Designing a nanobody against thioredoxin-interacting protein

Target, thioredoxin-interacting protein: MVIVRPGNKYEYKFSFGLPEGPLGTSFKEKYGCVDYWVKAFLDRPSQPTQETKKHFEVMELVDINSPDLMAPVSAKKEKKVSCMFIPDGRVSVSARIDRKGFCEGDDISTHADFANTCSHIVVPKAAIVARHTYLANGQTKVLTQKLSSVRGNHIISGTCSSWRGKNLRVQKTRLSILGCNIFRVEYSLLICVSVPGSKKVILDLPLVIGSRSGLSSQSSSMASRASSEMSWIDLNIPDTPEAPPCYMDIIPEDH

Starting nanobody: QVQLQESGGGLVQAGGSLRLSCVASGRSLSDDEMVWFRQAPGKERKFVAAIDDGITDYAESVKGRFTISRDNAKNTVHLQMNSLKPEDTAVYYCHSQDDFTGDSYWGKGTQVTVSS

Predicted starting complex, target first:
């Protein structure tokens, strides 16, 4: 039993581990949300239970320096060009980037080789693309957004061309969300070679947009790893030899 | 809201010329492949001409007579049609496609009629 003295201010500190396993990133969008909060309760004899609620954000931590995100990404593709089933050469593209993971403000240094043996001039282009995938009620909705893009020099018939570190800047954008079961944010570097009046050759180099390890000391929110500690809740609780029973709930709010 | 609007169609005698325009609102055309198609009565829509970043392509039946061009400042694509023939009679449609997202848009068409 805890004795509460009127007019006094009491402060209790709490520390809880978050549940084991992956927690979905906090988000609020038109088609759904995930929200996290903690509650504290004060039970006094012969009085209604008092409660207070504190919201906090869970962010998926993506360490871009993990081994799989530091590994190079490459792809290649070739397409035959034809007119009325008569062969007219080929267009090929191969590309490599030195790593998969990037932060806002990084340059993606792209290396690519293009070959054009068709009779047309072809146009090489690249873009960072974001795909937002919503999964709910057995249905999937995908929204695609083009971010940074660049063009290369035209490639005339019978010639090759290359990019040696052609840069695309990662602009401010939402971080990759890969561990949430109702919403995903995925990125790709797409390299397109256009043959006018014909289908295009498109390479897909997967990207992950994340953050560097460690938190800024100036963060105004509880930005933390999925297993990070939570903030304390300040309640008016008496200066007592025993703290009252208190518990915290972490309840995702699904839409 | 993306909209494509064709203009410049009409009636012309064989051997004459017309200049079609397609103006876009709601998006920049500079990143898109722009294509002119045509559809004669009772027939399927057929490719006429394409332009992407200044690179052009033409259907064999119009090569040497038609010229596609783009004015990025006015967000407009043109089709200059010279030496017109009665078989060029059709509704002409403008089409736009984004290379990376696959977004695709069609105009409502403009009638071209070539009399003999």
């Amino acid at each position: 039993m805890v004795i509460v003295r009127p007019g006094n201010k009491y402060e209790y500190k709490f520390s809880f581990g978050l549940p084991e396993g992956p927690l979905g990133t906090s988000f609020k969008e038109k088609y759904g949300c995930v929200d996290y909060w903690v509650k504290a309760f004060l039970d006094r004899p012969s009085q209604p239970t008092q409660e207070t609620k504190k919201h906090f954000e869970v962010m998926e931590l993506v360490d871009i320096n993990s081994p799989d995100l530091m590994a190079p990404v490459s792809a290649k593709k070739e397409k035959k060009v034809s007119c009325m089933f008569i062969p007219d050469g080929r267009v090929s593209v191969s590309a490599r980037i030195d790593r998969k993971g990037f932060c806002e403000g990084d340059d993606i240094s792209t290396h690519a080789d293009f070959a054009n043996t068709c009779s047309h001039i072809v146009v090489p282009k690249a873009a960072i693309v974001a795909r937002h995938t919503y999964l709910a009620n057995g249905q999937t909705k995908v929204l695609t957004q083009k971010l940074s893009s660049v063009r290369g020099n035209h490639i005339i018939s019978g010639t090759c061309s290359s990019w040696r570190g052609k840069n695309l800047r990662v602009q401010k954008t939402r971080l990759s969300i890969l561990g949430c079961n109702i919403f995903r944010v995925e990125y790709s570097l797409l390299i397109c070679v256009s043959v006018p009046g014909s289908k295009k050759v498109i390479l897909d180099l997967p990207l992950v947009i994340g953050s560097r390890s460690g938190l800024s000391s100036q963060s105004s929110s509880m930005a933390s790893r999925a297993s990070s500690e939570m903030s304390w809740i300040d309640l008016n609780i008496p200066d007592t030899p025993e703290a009252p029973p208190c518990y915290m709930d972490i309840i995702p709010e699904d839409h | 809201q993306v909209q494509l609007q064709e203009s410049g169609g009409g009636l012309v005698q064989a051997g004459g010329s017309l200049r079609l325009s397609c103006v876009a609102s709601g998006r920049s055309l500079s990143d898109d492949e722009m294509v002119w198609f045509r559809q004669a009565p009772g027939k399927e829509r057929k490719f006429v001409a394409a332009i992407d970043d200044g690179i052009t392509d033409y259907a064999e039946s119009v090569k040497g007579r038609f010229t596609i061009s783009r004015d990025n400042a006015k967000n407009t694509v043109h089709l200059q049609m010279n030496s017109l023939k009665p078989e060029d009679t059709a509704v002409y449609y403008c089409h736009s496609q984004d290379d990376f997202t696959g977004d695709s848009y069609w105009g409502k068409g403009t009638q071209v009629t070539v009399s003999s």

The site is a set of target strands bearing K125, K146 and R151, together with loops bearing H120, H154, P196, G197 and K200. All three of the nanobody's binding loops (CDRs) reach it. Numbering is sequential along each chain and follows no antibody scheme. Every structure and binding effect described here is computed, not measured. Each round changes the binder and compares it with the reference, the best design so far.

1. Problem. In CDR3, F100 lies against target K125, A126, A127, K146, L190 and C192, and T101 touches target T144. What do F100Y and T101G do together?

Solution. The variant underperforms the starting design in silico by a wide margin, and no reliable pose emerges. The added hydroxyl may fit poorly, or glycine may loosen the loop, but the round cannot separate these effects.

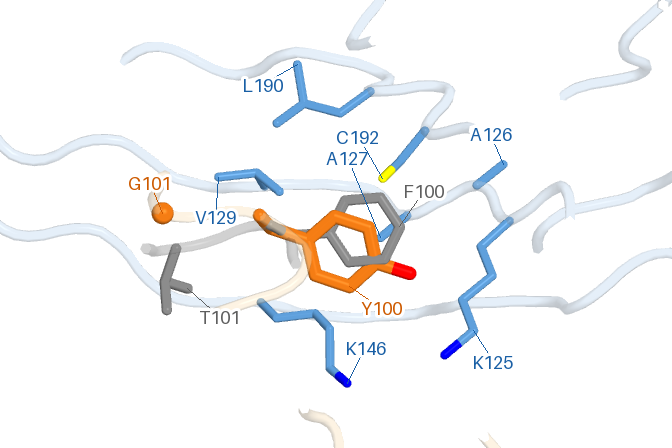
F100Y and T101G near target K125, A127, K146 and L190, with old side chains gray, new ones orange and target residues blue. Each close-up shows one of several predicted models, with close polar atoms joined by dashes; some don't hold up in repeat predictions, and the text doesn't count them.

2. Problem. D31 in CDR1 forms salt bridges with target K146 and R151. D53 in CDR2 pairs with target R151 and hydrogen-bonds to target H154. How does D31N with D53V fare?

Solution. In silico it underperforms heavily and is dropped. Both new residues rest against target R151, and N31 has a backbone hydrogen bond with target K125, but their salt bridges and the bonds to target H154 are gone. Removing acids from a basic patch is the likely cost, though each change's share is unknown.

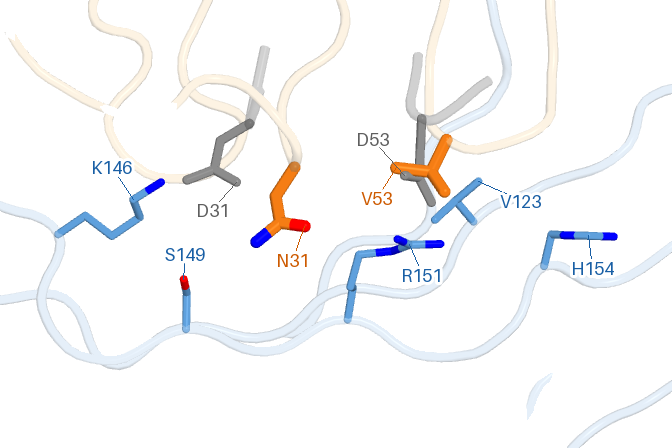
D31N and D53V with target K146, R151 and H154.

3. Problem. Neither D32 in CDR1 nor G102 in CDR3 keeps up any contact with the target. What follows from D32H and G102K?

Solution. The pair outperforms the reference in silico, and both changes are kept. H32 only grazes target R151, and K102 target I202. Elsewhere, binder D52, D98 and T101 gain packing against target P196, K146 and Q145 respectively, while some polar contacts lapse, including the bridge from D31 to target R151. The benefit may be an indirect settling of the loops and cannot be assigned to either change.

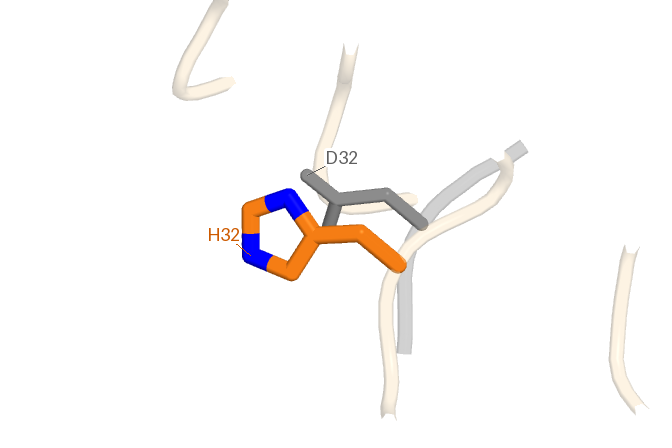
D32H, with no target residue near enough to draw.

4. Problem. In CDR3, D99 bridges to target K125 and K200 and touches target C192, while T101 lies along target T144, Q145 and K146. What is the effect of D99Q with T101S?

Solution. This design underperforms sharply in silico and is discarded. Q99 rests on target K125, and S101 has a backbone hydrogen bond with target K200. The nanobody shifts, and binder E33 loses its bonds to target G197 and K200. That displacement plausibly explains the loss, and either change could cause it.

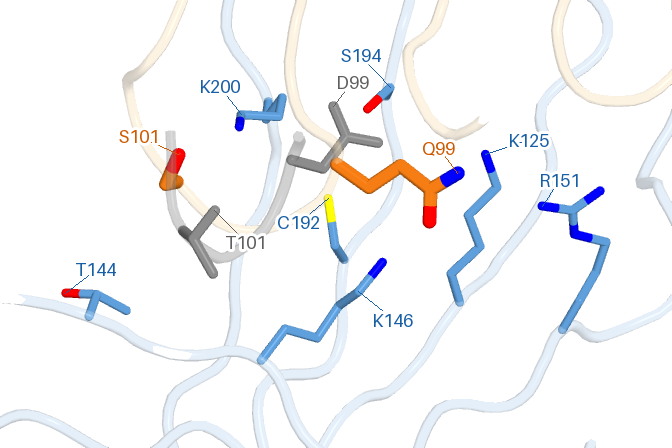
D99Q and T101S with target K125, T144, K146 and K200.

5. Problem. T101 in the reference still lies along target T144, Q145 and K146. How does T101L fare alone?

Solution. Leucine underperforms in silico, so threonine stays. The pose moves, and L101 trades the strand contacts for a backbone hydrogen bond with target K200, while binder E33 loses its bond to target G197. Threonine's compact, branched shape probably fits this strand better than a longer side chain does.

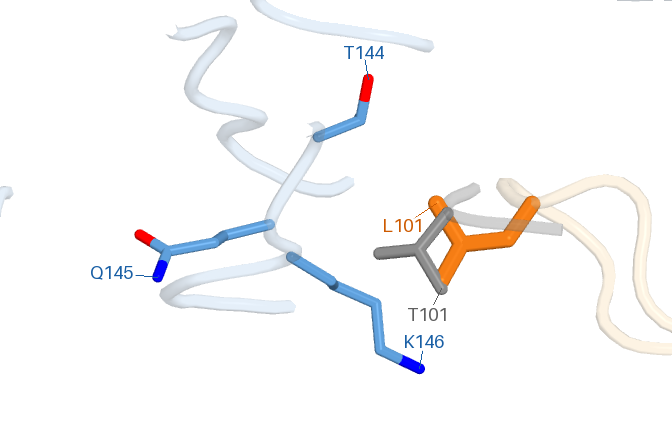
T101L with target T144, Q145 and K146.

6. Problem. D57 in CDR2 only brushes target H120 and P196. What does D57A do?

Solution. It outperforms in silico and becomes the reference. A57 sits against target P196. Aspartate may have been too short to bring its charge to a partner, whereas a methyl group suits the nonpolar proline ring.

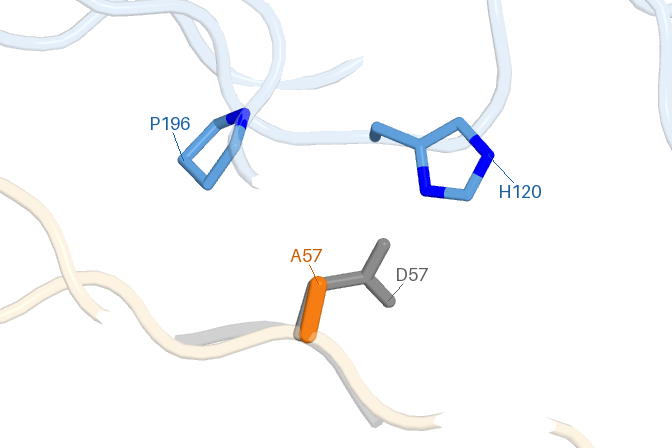
D57A with target H120 and P196.

7. Problem. A50 in CDR2 lightly touches target P196 and G197, and D98 in CDR3 forms a salt bridge with target K146. What happens with A50T and D98N?

Solution. The result underperforms greatly in silico, and neither change is kept. T50 presses on target P196, but N98 scarcely reaches target K146. Binder E33 and D53 also lose hydrogen bonds to target G197 and H154 respectively. The missing charge, crowding at position 50, or both could be responsible.

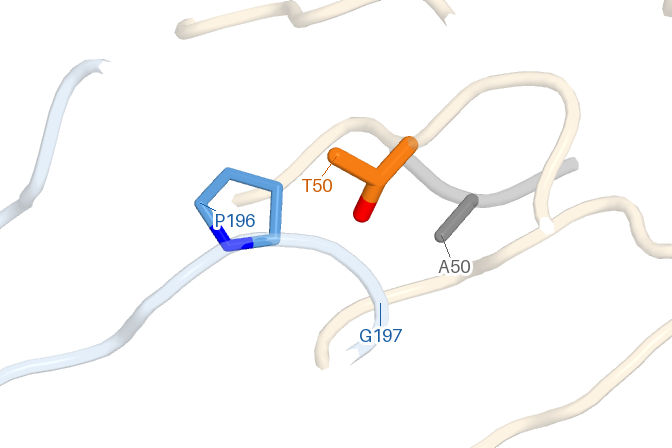
A50T with target P196 and G197.

8. Problem. D99 now pairs with target K125 and touches target C192 and K200. How does D99W compare?

Solution. It roughly ties in silico, and the reference stands. W99 keeps the contacts with target C192 and K200 but makes no salt bridge. Either that bridge contributes little, or the broad aromatic ring makes up for it.

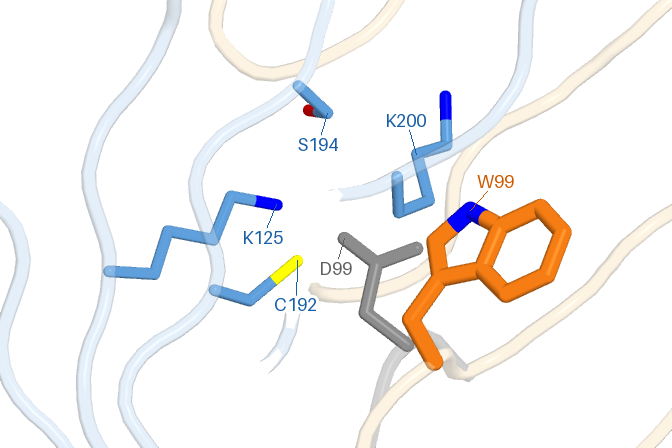
D99W with target K125, C192 and K200.

9. Problem. E33 in CDR1 hydrogen-bonds to the backbone of target G197 and forms a salt bridge with target K200. What comes of E33L?

Solution. By a large margin, leucine underperforms in silico, so E33 remains. L33 lies against target P196, but its side chain can make neither polar interaction. Since this change comes alone, it suggests that glutamate anchors the target loop in a way that nonpolar contact cannot replace.

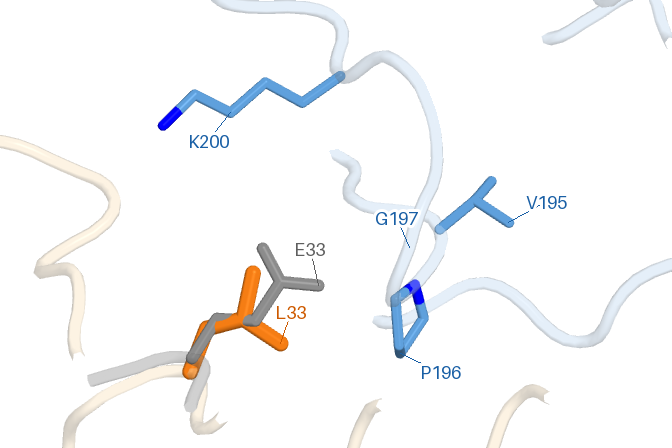
E33L with target P196, G197 and K200.

10. Problem. A57 in CDR2 rests against target P196. What is the effect of A57E?

Solution. Glutamate outperforms alanine in silico and enters the reference. E57 hydrogen-bonds to target H120 and lies along target H120, V195 and P196. Negative charge itself was therefore probably not the drawback of D57. An extra methylene seems to let the acid reach the histidine while also supplying packing.

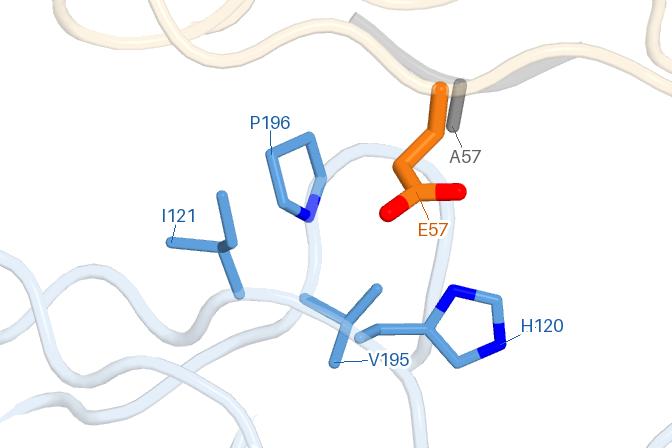
A57E with target H120, V195 and P196.

11. Problem. A50 touches target P196, and T101 follows the target strand from T144 to K146. How do A50D and T101N fare together?

Solution. They underperform severely in silico and are set aside. The variant cannot be placed with confidence, so there are no new contacts to interpret. Burying a charge beside the proline and disturbing the fit of CDR3 are both possible causes.

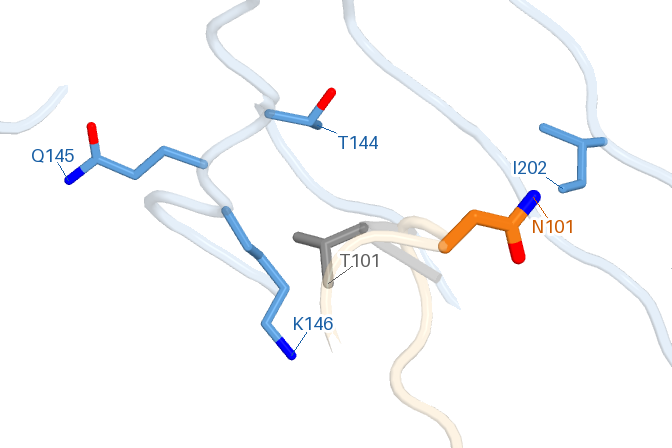
T101N laid onto the reference pose, with target T144, Q145, K146 and I202.

12. Problem. I55 in CDR2 nestles among target I121, V123, H154 and P196, while S104 in CDR3 has no lasting target contact. What do I55V and S104K do?

Solution. The variant is about level with the reference in silico and is not adopted. V55 touches the same target residues, and K104 likewise finds no steady partner. The patch appears to accept a slightly smaller branched hydrophobic residue, although offsetting effects cannot be excluded.

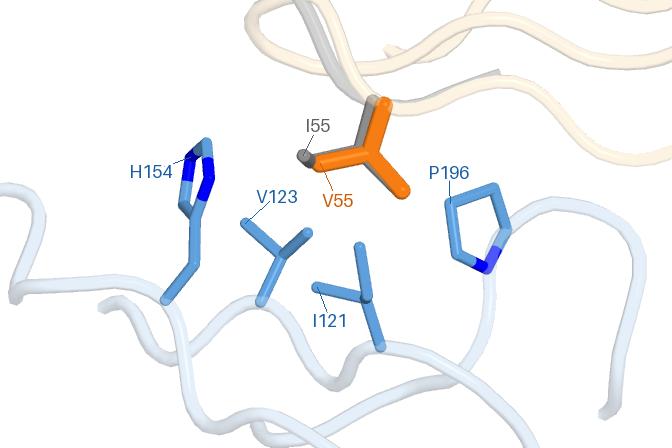
I55V with target I121, V123, H154 and P196.

13. Problem. D99 bridges to target K125 and touches target C192. What follows from D99Y?

Solution. Little changes in silico, and D99 stays. Y99 leans on target K200 in place of the former contacts. As with tryptophan, aromatic packing seems able to stand in for the salt bridge without improving on it.

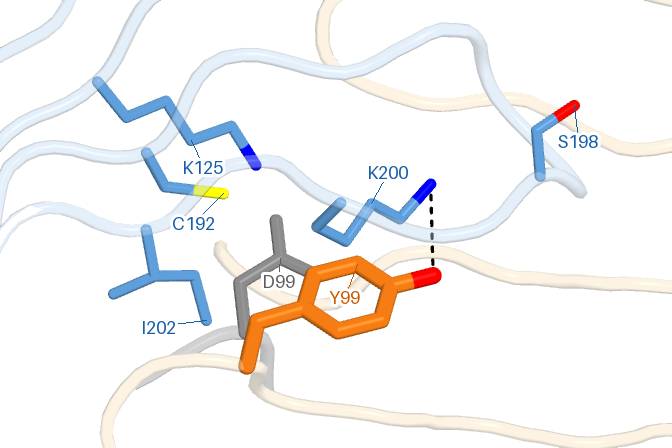
D99Y with target K125, C192 and K200.

14. Problem. With A50 against target P196 and T101 along target T144, Q145 and K146, how does A50V with T101N compare?

Solution. It underperforms markedly in silico, leaving the reference unchanged. V50 still meets target P196, but N101 retains only target T144. The pose shifts, taking binder E33 and D52 off target P196, and binder F47 off target G197. Extra bulk at 50 or a poorer fit at 101 may be responsible; neither change is isolated.

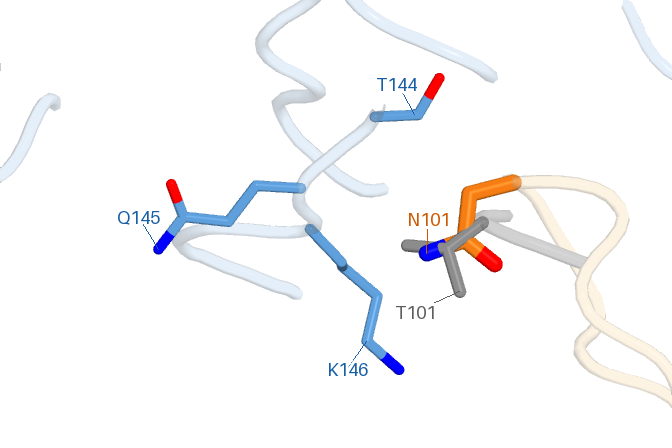
T101N with target T144, Q145 and K146.

15. Problem. I55 contacts target I121, V123, H154 and P196. What does I55P do?

Solution. Proline underperforms steeply in silico and is rejected. P55 touches the same residues, so the contacts do not explain the result. Given that valine appears tolerated, proline's constrained backbone and missing amide hydrogen may strain CDR2.

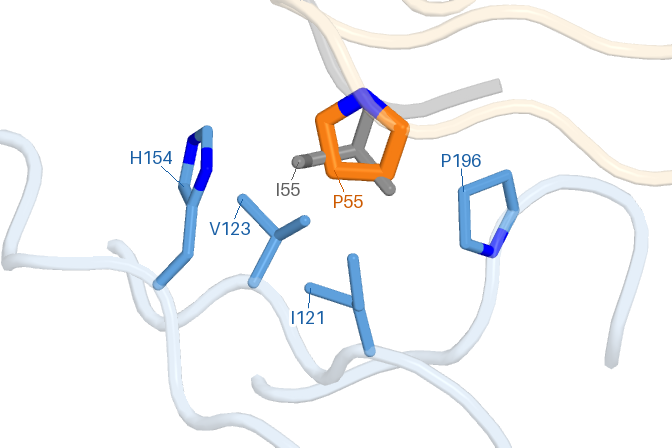
I55P with target I121, V123, H154 and P196.

16. Problem. S30 in CDR1 makes only glancing contact with target R151. What happens with S30G?

Solution. The two designs perform about equally in silico, and serine is retained. G30 skims target R151 just as lightly, suggesting that this side chain contributes little.

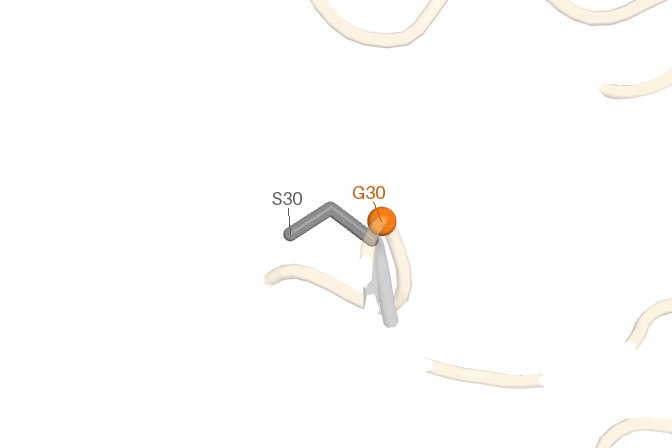
S30G, with no target residue close enough to show.

The best design carries D32H, D57E and G102K. It far outperforms the starting nanobody in silico, and its interface is predicted with confidence.

Final nanobody: QVQLQESGGGLVQAGGSLRLSCVASGRSLSDHEMVWFRQAPGKERKFVAAIDDGITEYAESVKGRFTISRDNAKNTVHLQMNSLKPEDTAVYYCHSQDDFTKDSYWGKGTQVTVSS

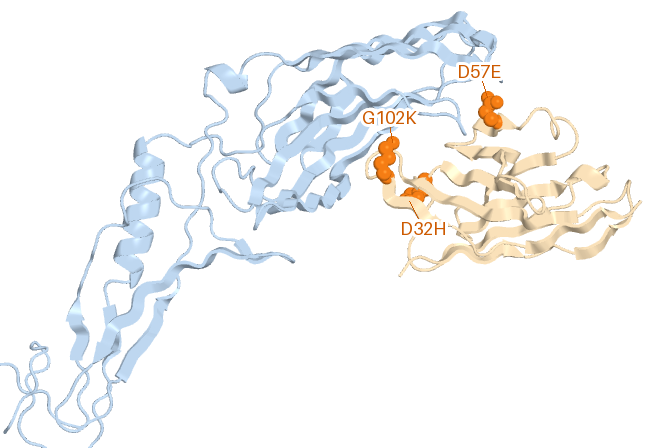
The whole final complex, with the target pale blue, the binder pale orange and side chains that differ from the start as orange spheres.

The predictions favor a binder that meets this basic surface with well-placed acids. The clearest cases are E33, which holds target G197 and K200, and E57, which is long enough to reach target H120. D31 and D98 pair with target K146, and D53 with target R151, although the evidence for keeping them comes from combined changes. D52 pairs with target K125 and is untested. Position 99 is more permissive, accepting aspartate, tryptophan or tyrosine.

Among these charges, the predictions favor close-fitting shapes: a branched hydrophobic residue at 55 against target I121 and V123, and threonine at 101 along target T144 to K146. Phenylalanine at 100 over the target strands and a small alanine at 50 beside target P196 also appear preferred, on the evidence of paired changes. H32 and K102 are favored together despite little direct contact. For predicted binding, the things to avoid are leucine at 33 or 101, proline at 55 and, less certainly, larger residues at 50 or loss of the acids facing target K146 and R151.